Side-chain edits at the interface of a nanobody with ydhR

The target was the putative mono-oxygenase ydhR from Actinomycetes: MRIRIVTFGLTIPVESYNAHAVQIAPEFTAWPGLLGKWWLSDTVSATFGGVYLFASRRDADRSRETGLFQGLFANPALKDITVQEYDVLDTATAITAPTTQTSALQETP

The starting binder was a nanobody, numbered sequentially here rather than by an antibody scheme: EVQLVESGGGLVQPGGSLTLSCAASGFTFSDYLMAWYRQAPGKKRELVAGISLDGSAKYMDSVKGRFTISRDNAKNSVYLQMNSLRAEDTAVYYCARVDNYYALGNPNYLSWGQGTLVTVSS

In silico complex, binder last:
């Protein structure tokens, strides 16, 4: 699995970020191999963004070709953008989040 | 009724300059992120520059250092100063109101003006 961590500040009100994020979030559900996205809204540190879990490095790499990803850096609503990606140590992760993160990977009620 | 009216397009030599203007009406202008897009013949409409509510601006790499977007909320207007123009800058330029700031590439969240033609002749 592959994780992407994106952080940024805002040049718009947080309420607009929250409302616009909810409106656009369904478009991420069409990304091949995106297993989950956690939207960040830490008003204390003024840090926003997303944590992405991809099924594979290939899925993460293909998502960089999307207009949503490429448009990130040309977006005047966002500032101080950082992007970091890491492979997941699956064996250790299975011990601490065995089913879900793990439940998202495996599971059923 | 959102109205966006672009002006200032024309014929210019390479290396020349133009200033585009967009007059907005029918909405609270200061509440919206605004952008300039362009469409060259036979190509898709593409983002050129965007400007946030507080005047923070971002540019596509192809125009960085040559183009400047600005806004005047008192005049309900957004501007594009284009310097060091090149033949590849030839396009119809569109002013847009951005209804969702994540969606700068998604026309479903954009309201468009009629466009103004910029021709850079070699």
């Amino acid at each position: 699995m592959r994780i992407r961590i994106v952080t940024f500040g805002l040049t718009i009100p947080v309420e607009s970020y929250n409302a616009h994020a909810v409106q656009i979030a369904p478009e991420f559900t069409a990304w091949p191999g995106l297993l989950g996205k956690w939207w960040l809204s830490d008003t204390v540190s003024a840090t926003f963004g997303g944590v992405y879990l991809f099924a594979s490095r290939r899925d993460a790499d293909r998502s960089r070709e999307t207009g949503l990803f490429q448009g990130l850096f040309a977006n005047p609503a966002l500032k101080d953008i950082t992007v970091q990606e890491y492979d997941v140590l699956d064996t250790a992760t299975a011990i601490t989040a065995p089913t879900t993160q793990t439940s998202a990977l495996q599971e059923t009620p | 009724e959102v109205q966006l009216v672009e002006s200032g397009g024309g014929l210019v030599q390479p290396g020349g300059s133009l200033t585009l203007s967009c007059a907005a009406s029918g909405f609270t202008f200061s509440d919206y992120l605004m952008a300039w897009y362009r469409q060259a013949p036979g190509k898709k409409r593409e983002l050129v520059a965007g400007i946030s509510l507080d005047g923070s601006a971002k540019y596509m790499d192809s125009v960085k250092g040559r183009f400047t977007i600005s806004r005047d909320n008192a005049k309900n207007s957004v501007y594009l100063q284009m310097n060091s123009l090149r033949a590849e800058d030839t396009a119809v330029y569109y002013c847009a109101r951005v209804d969702n700031y994540y969606a700068l590439g998604n026309p479903n969240y954009l309201s468009w003006g009629q466009g103004t033609l910029v021709t850079v002749s070699s």

The site on the target combined a helical face, bearing Tyr17, His20, Gln23 and Ile24, with loops around Thr11 and Pro76. The binder's CDR3 loop lay against the helical face, while CDR2 met the target's loops. All structures and outcomes were computed, not measured, with each effect resting on a prediction model's assessment of the interface. Each variant was made from, and compared with, the best design so far, called the template.

1. G105F placed an aromatic ring in CDR3, where Gly105 had no lasting contact with the target. The edit was predicted to stabilize the complex and entered the template. Phe105 rested against target Gly71, probably covering helix surface that glycine leaves exposed.

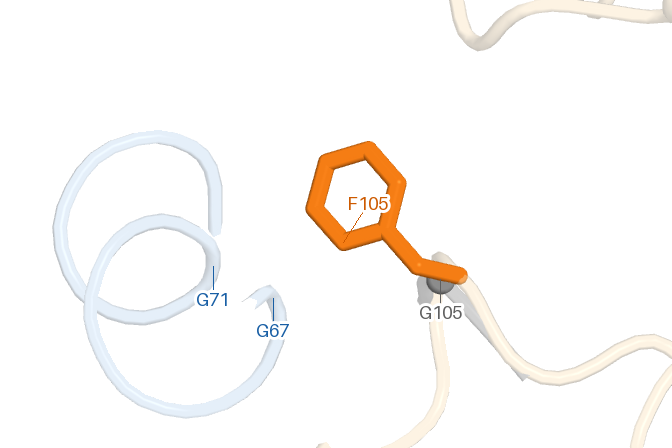
G105F is shown near target Gly67 and Gly71, with the old side chain gray, the new one orange and target residues blue. The close-ups each come from a single predicted structure, whose polar contacts are dashed; the description keeps to bonds found in a majority of the models.

2. N100D replaced a CDR3 amide that lay against target His20 and hydrogen-bonded to its backbone and to Gln23. Predicted binding was much weaker. Asp100 only grazed target His20 and Ile24, likely because a carboxylate cannot donate hydrogen bonds as an amide does.

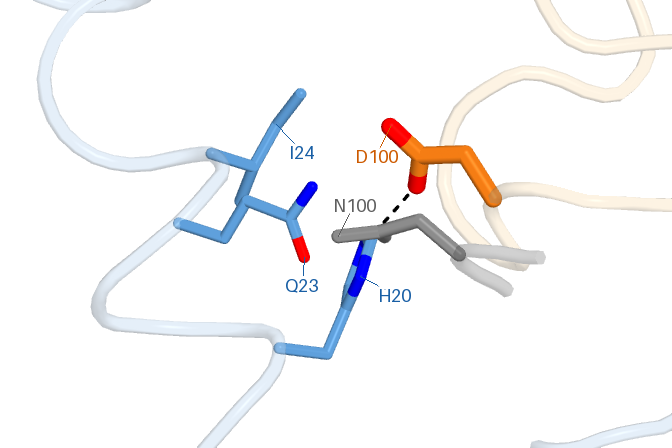
N100D is shown with target His20, Gln23 and Ile24.

3. K58Y changed the CDR2 lysine that ran along target Ala74, Asn75 and Pro76 and hydrogen-bonded to the backbone of Asn75 and Leu78. It was predicted to be highly damaging. The binder could not be placed reliably, perhaps because tyrosine cannot bridge backbone carbonyls as a flexible amine can.

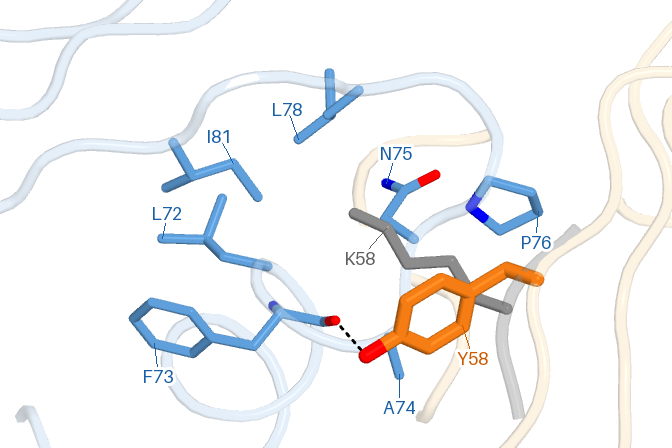
K58Y is shown with target Ala74, Asn75, Pro76 and Leu78.

4. Y101W enlarged a CDR3 ring nestled among target Ile12, Tyr17, His20, Asn75, Ala77 and Leu78, where the binder's backbone hydrogen-bonded to His20 and Asn75. Predicted binding was about the same, and the template stayed. Trp101 lost the His20 bond while binder Tyr102 reached target Phe28, so losses and gains may have balanced.

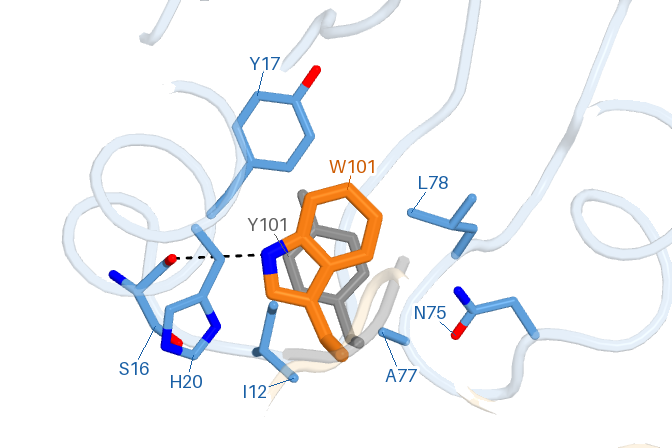
Y101W is shown with target Ile12, Tyr17, His20 and Leu78.

5. N100D/Y101F altered both the amide bonded to target His20 and Gln23 and the neighboring ring beside target Ile12 and Tyr17. The predicted effect was negative. Both positions still touched His20 but lost their hydrogen bonds. Since N100D alone fared worse, aspartate was the likelier cause.

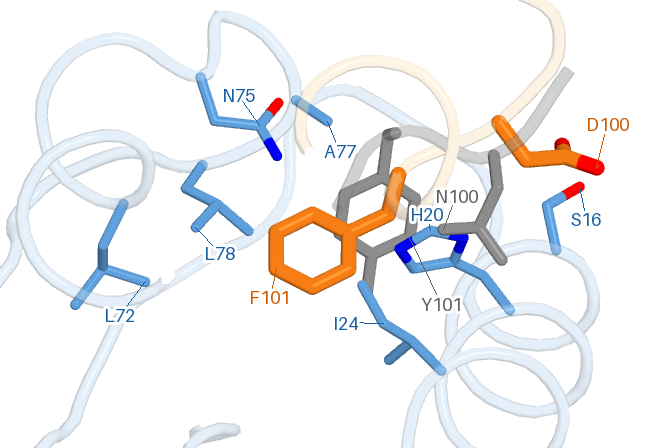
N100D/Y101F is shown with target His20, Ile24 and Asn75.

6. L104R introduced a charge where CDR3's Leu104 leaned on target Asn75. This variant was expected to be a much weaker binder. Arg104 lay against target Gly71 instead, suggesting that a long, charged chain could not reproduce leucine's compact, nonpolar fit.

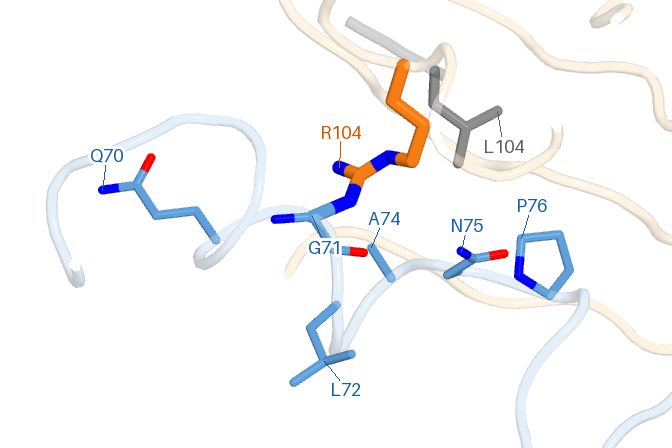
L104R is shown with target Gly71 and Asn75.

7. G50N/F105G added a side chain to CDR2's Gly50, which skimmed target Pro76, and removed the ring covering target Gly71. The pair was predicted to destabilize the complex greatly. Asn50 met Pro76 and hydrogen-bonded to the target's Ala74 backbone, while Gly105 held no steady contact. Undoing the first edit probably contributed, but the share of G50N was not isolated.

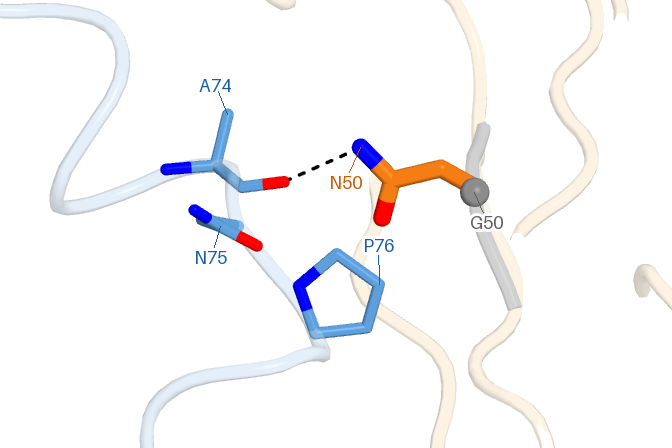
G50N is shown with target Ala74, Asn75 and Pro76.

8. S56I enlarged a CDR2 serine that sat against target Thr11. Predicted binding was far weaker. Ile56 kept that contact, but hydrogen bonds from binder Ser52 to Thr11 and from binder Lys58 to the target's Asn75 backbone disappeared. The branched side chain may have nudged CDR2 out of position.

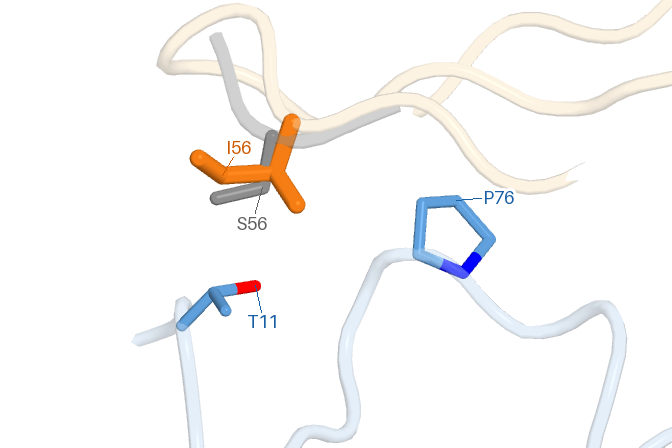
S56I is shown with target Thr11 and Pro76.

9. S52D replaced the CDR2 serine that hydrogen-bonded to target Thr11 and touched Pro76. The predicted effect was strongly negative. No dependable arrangement of the complex emerged; a carboxylate was plausibly too large, or too costly to strip of water, between these target loops.

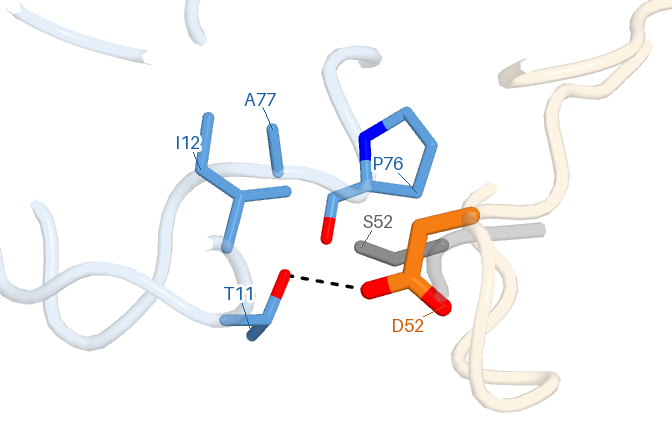
S52D is shown with target Thr11 and Pro76.

10. D99A removed a CDR3 charge that only brushed target His20 and Gln23. It was predicted to be tolerated, without a gain, and was not kept. Ala99 still brushed His20, suggesting that the acid contributed little to the interface.

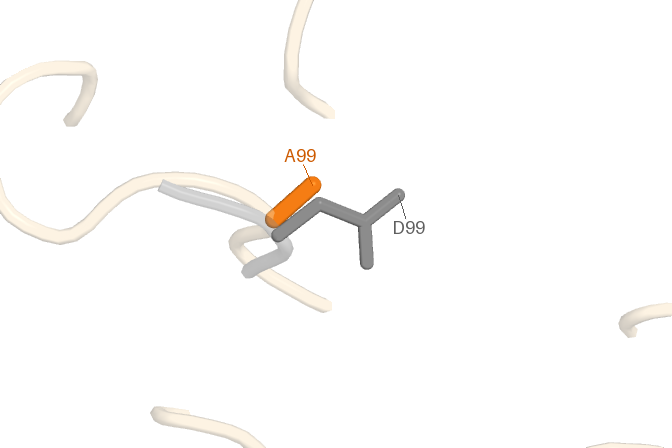
D99A is shown, with no target residue close enough to draw.

11. F105L exchanged the ring over target Gly71 for an aliphatic side chain. Predicted binding was essentially unchanged, so phenylalanine remained. Leu105 contacted target Gly67, Gln70 and Gly71, and apparently either hydrophobic residue could cover this patch.

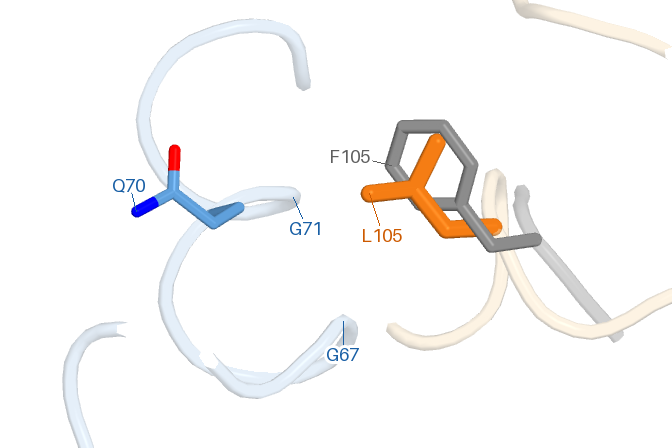
F105L is shown with target Gly67, Gln70 and Gly71.

12. G50I put a branched side chain on the CDR2 glycine at the edge of target Pro76. It was predicted to be severely damaging. The binder's placement became uncertain. Together with the G50N/F105G result, this suggested little spare room at position 50.

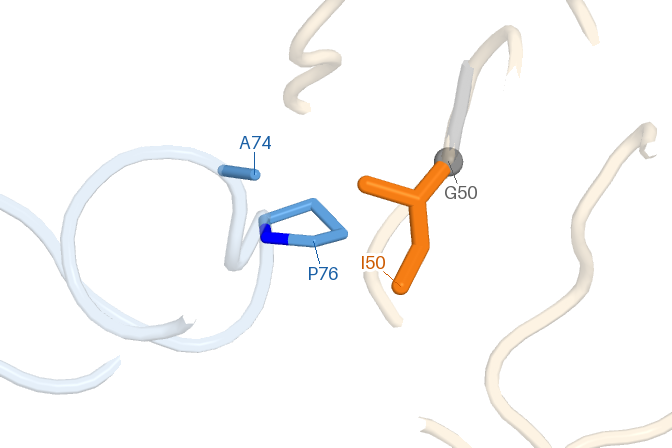
G50I is shown laid onto the template's pose, near target Ala74 and Pro76.

13. D54Q swapped a CDR2 acid in marginal contact with target Thr11 for a longer, neutral amide. The variant was expected to be a weaker binder. Gln54 only skimmed target Thr11, Ile12 and Pro13, and binder Tyr101 lost its backbone bond to target His20. The local contacts did not explain that loss.

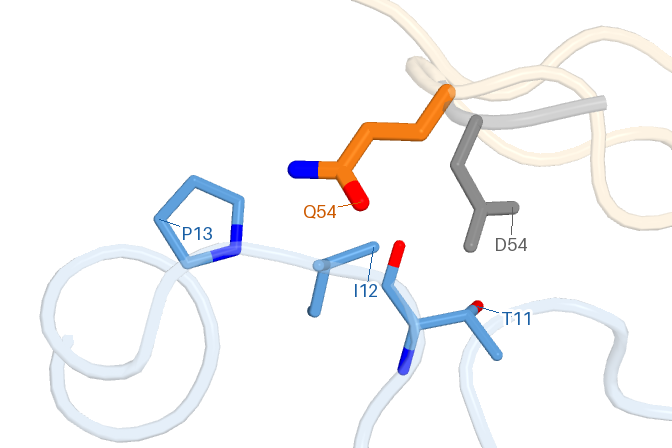
D54Q is shown with target Thr11, Ile12 and Pro13.

14. Y101I put a smaller, aliphatic residue in place of the ring lodged between target Ile12, Tyr17, His20 and the Asn75 loop. Predicted binding was much stronger, and this became the template. Ile101 kept both backbone bonds and touched target Ile12, Tyr17, His20 and Ala77. Binder Leu53 now reached Ile12, while binder Tyr102 hydrogen-bonded to Tyr17 and met target Phe28. The compact side chain probably let its neighbors settle closer.

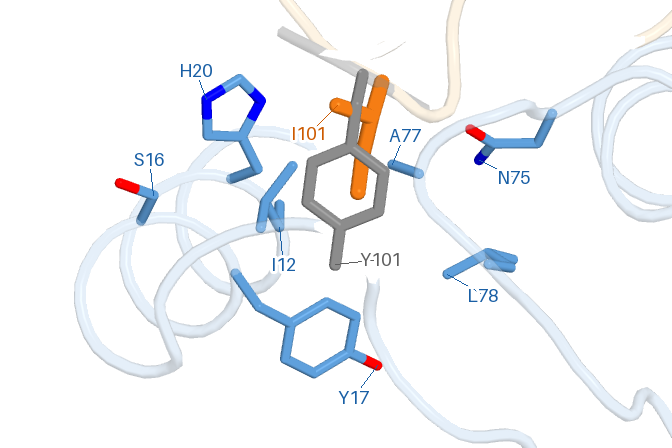
Y101I is shown with target Ile12, Tyr17, His20 and Ala77.

15. I101H brought a polar ring to where isoleucine met target Ile12, Tyr17, His20 and Ala77. It was predicted to destabilize the complex markedly. His101 kept those contacts and added a hydrogen bond to His20. Some packing was gained elsewhere, but binder Leu53, Tyr102 and Leu104 lost target Ile12, Phe28 and Ala74, respectively. The extra bond probably could not repay burying a polar group among largely nonpolar neighbors.

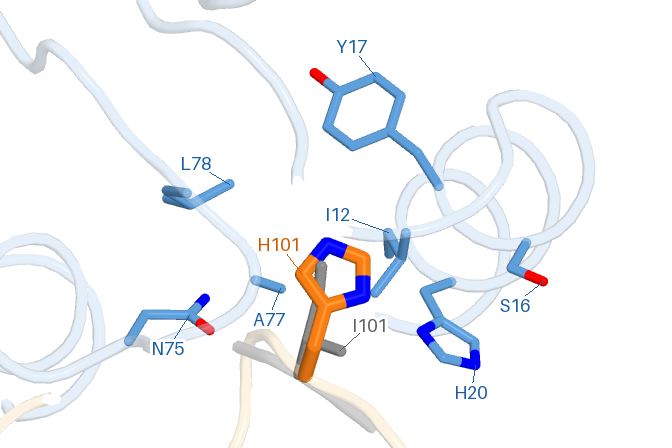
I101H is shown with target Ile12, Tyr17, His20 and Ala77.

16. N100Q/Y102F lengthened the amide bonded to target His20 and Gln23 and removed the hydroxyl from binder Tyr102, which bonded to target Tyr17 and touched Ile24, Phe28 and Trp39. The pair was predicted to be advantageous and was carried forward. Gln100 kept the amide's bonds and added another to His20, while Phe102 sat among target Tyr17, His20, Ala21, Ile24, Trp39 and Leu72. Binder Leu33 gained target Ala77, and binder Ile101 lost Tyr17. Longer reach, a less polar ring or both may have helped; neither edit was tested alone.

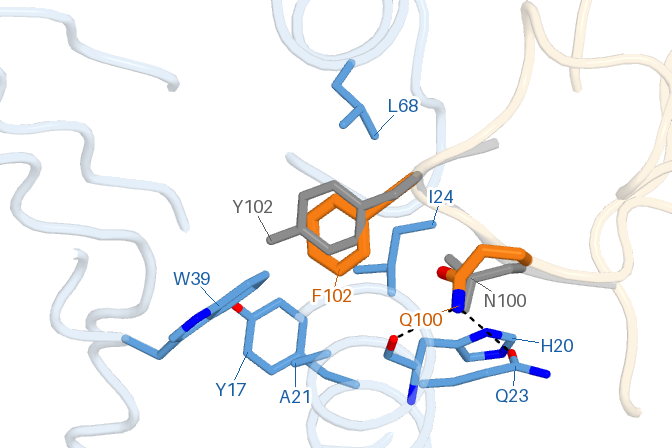
N100Q/Y102F is shown with target Tyr17, His20, Gln23, Ile24 and Trp39.

17. K58L/Y109L replaced the lysine bonded to the target's Asn75 and Leu78 backbone and a CDR3 tyrosine that by now hydrogen-bonded to target Glu27. Predicted binding was far weaker. The model found no convincing placement. Leucine's side chain can form none of those bonds, and K58Y hinted that losing lysine mattered, though either edit could have contributed.

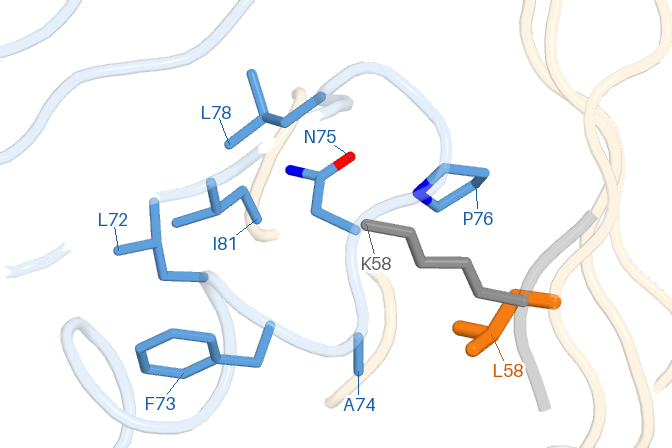
K58L is shown with target Asn75, Pro76 and Leu78.

18. S52M substituted a long, nonpolar chain for the serine bonded to target Thr11 beside Pro76. The predicted effect was sharply negative. The binding geometry was unresolved, as with aspartate, suggesting that this position needed serine's small size, its hydroxyl or both.

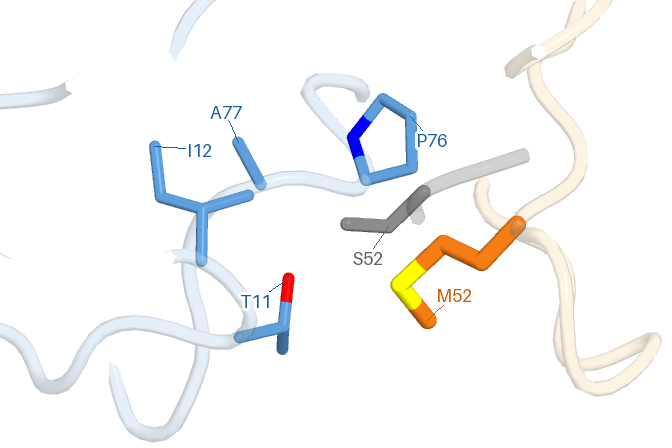
S52M is shown with target Thr11 and Pro76.

19. I101L moved the branch point of the side chain resting on target His20 and Ala77. The variant was expected to be a weaker binder. Leu101 kept both backbone bonds and touched target Ile12, Tyr17, His20 and Ala77, so the contacts did not explain the result. Isoleucine's branching near the backbone may have shaped CDR3 more favorably.

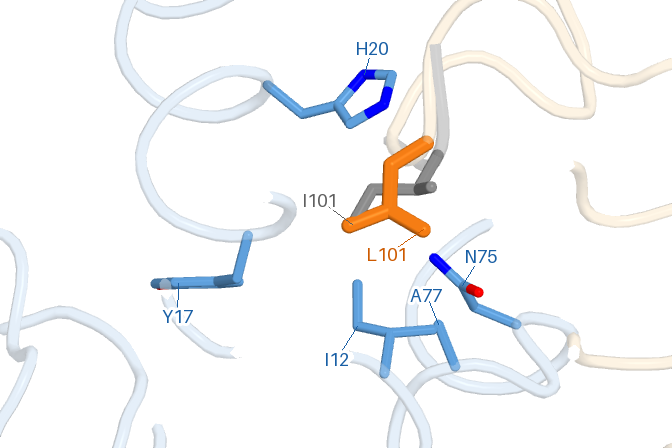
I101L is shown with target Ile12, Tyr17, His20 and Ala77.

The best design overall was variant 16, carrying N100Q/Y101I/Y102F/G105F. Its interface was modelled confidently, and its predicted binding was much stronger than that of the starting nanobody.

Its sequence was: EVQLVESGGGLVQPGGSLTLSCAASGFTFSDYLMAWYRQAPGKKRELVAGISLDGSAKYMDSVKGRFTISRDNAKNSVYLQMNSLRAEDTAVYYCARVDQIFALFNPNYLSWGQGTLVTVSS

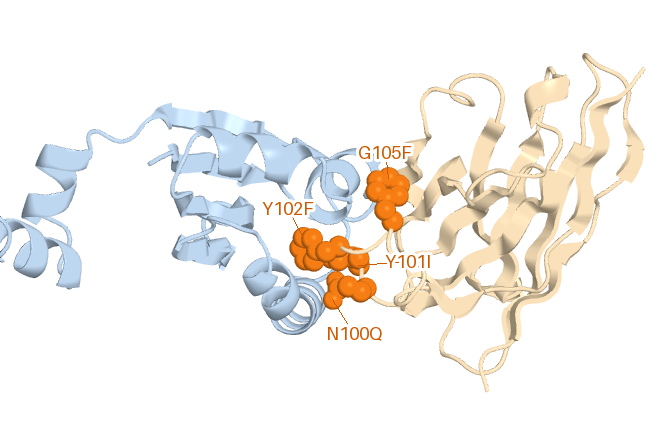
The final complex is shown with the target pale blue, the binder pale orange and side chains that differ from the start as orange spheres.

Against this target, the predictions favored a CDR3 that combined hydrogen bonding with nonpolar packing. That meant a neutral amide at binder position 100 for target His20 and Gln23, isoleucine at 101, and an aromatic ring at 102 facing target Tyr17, Ile24 and Trp39, with Gln100 and Phe102 favored as a pair. They also favored leucine at 104 and either phenylalanine or leucine at 105, over target Gly71.

In CDR2, they favored small residues at Gly50, Ser52 and Ser56, aspartate at 54, and Lys58 to reach the backbone of the target's Asn75 loop. They disfavored extra bulk at those small positions, replacing the lysine, an acid at 100, histidine at 101 and arginine at 104. An added hydrogen bond or contact was not by itself enough to strengthen predicted binding.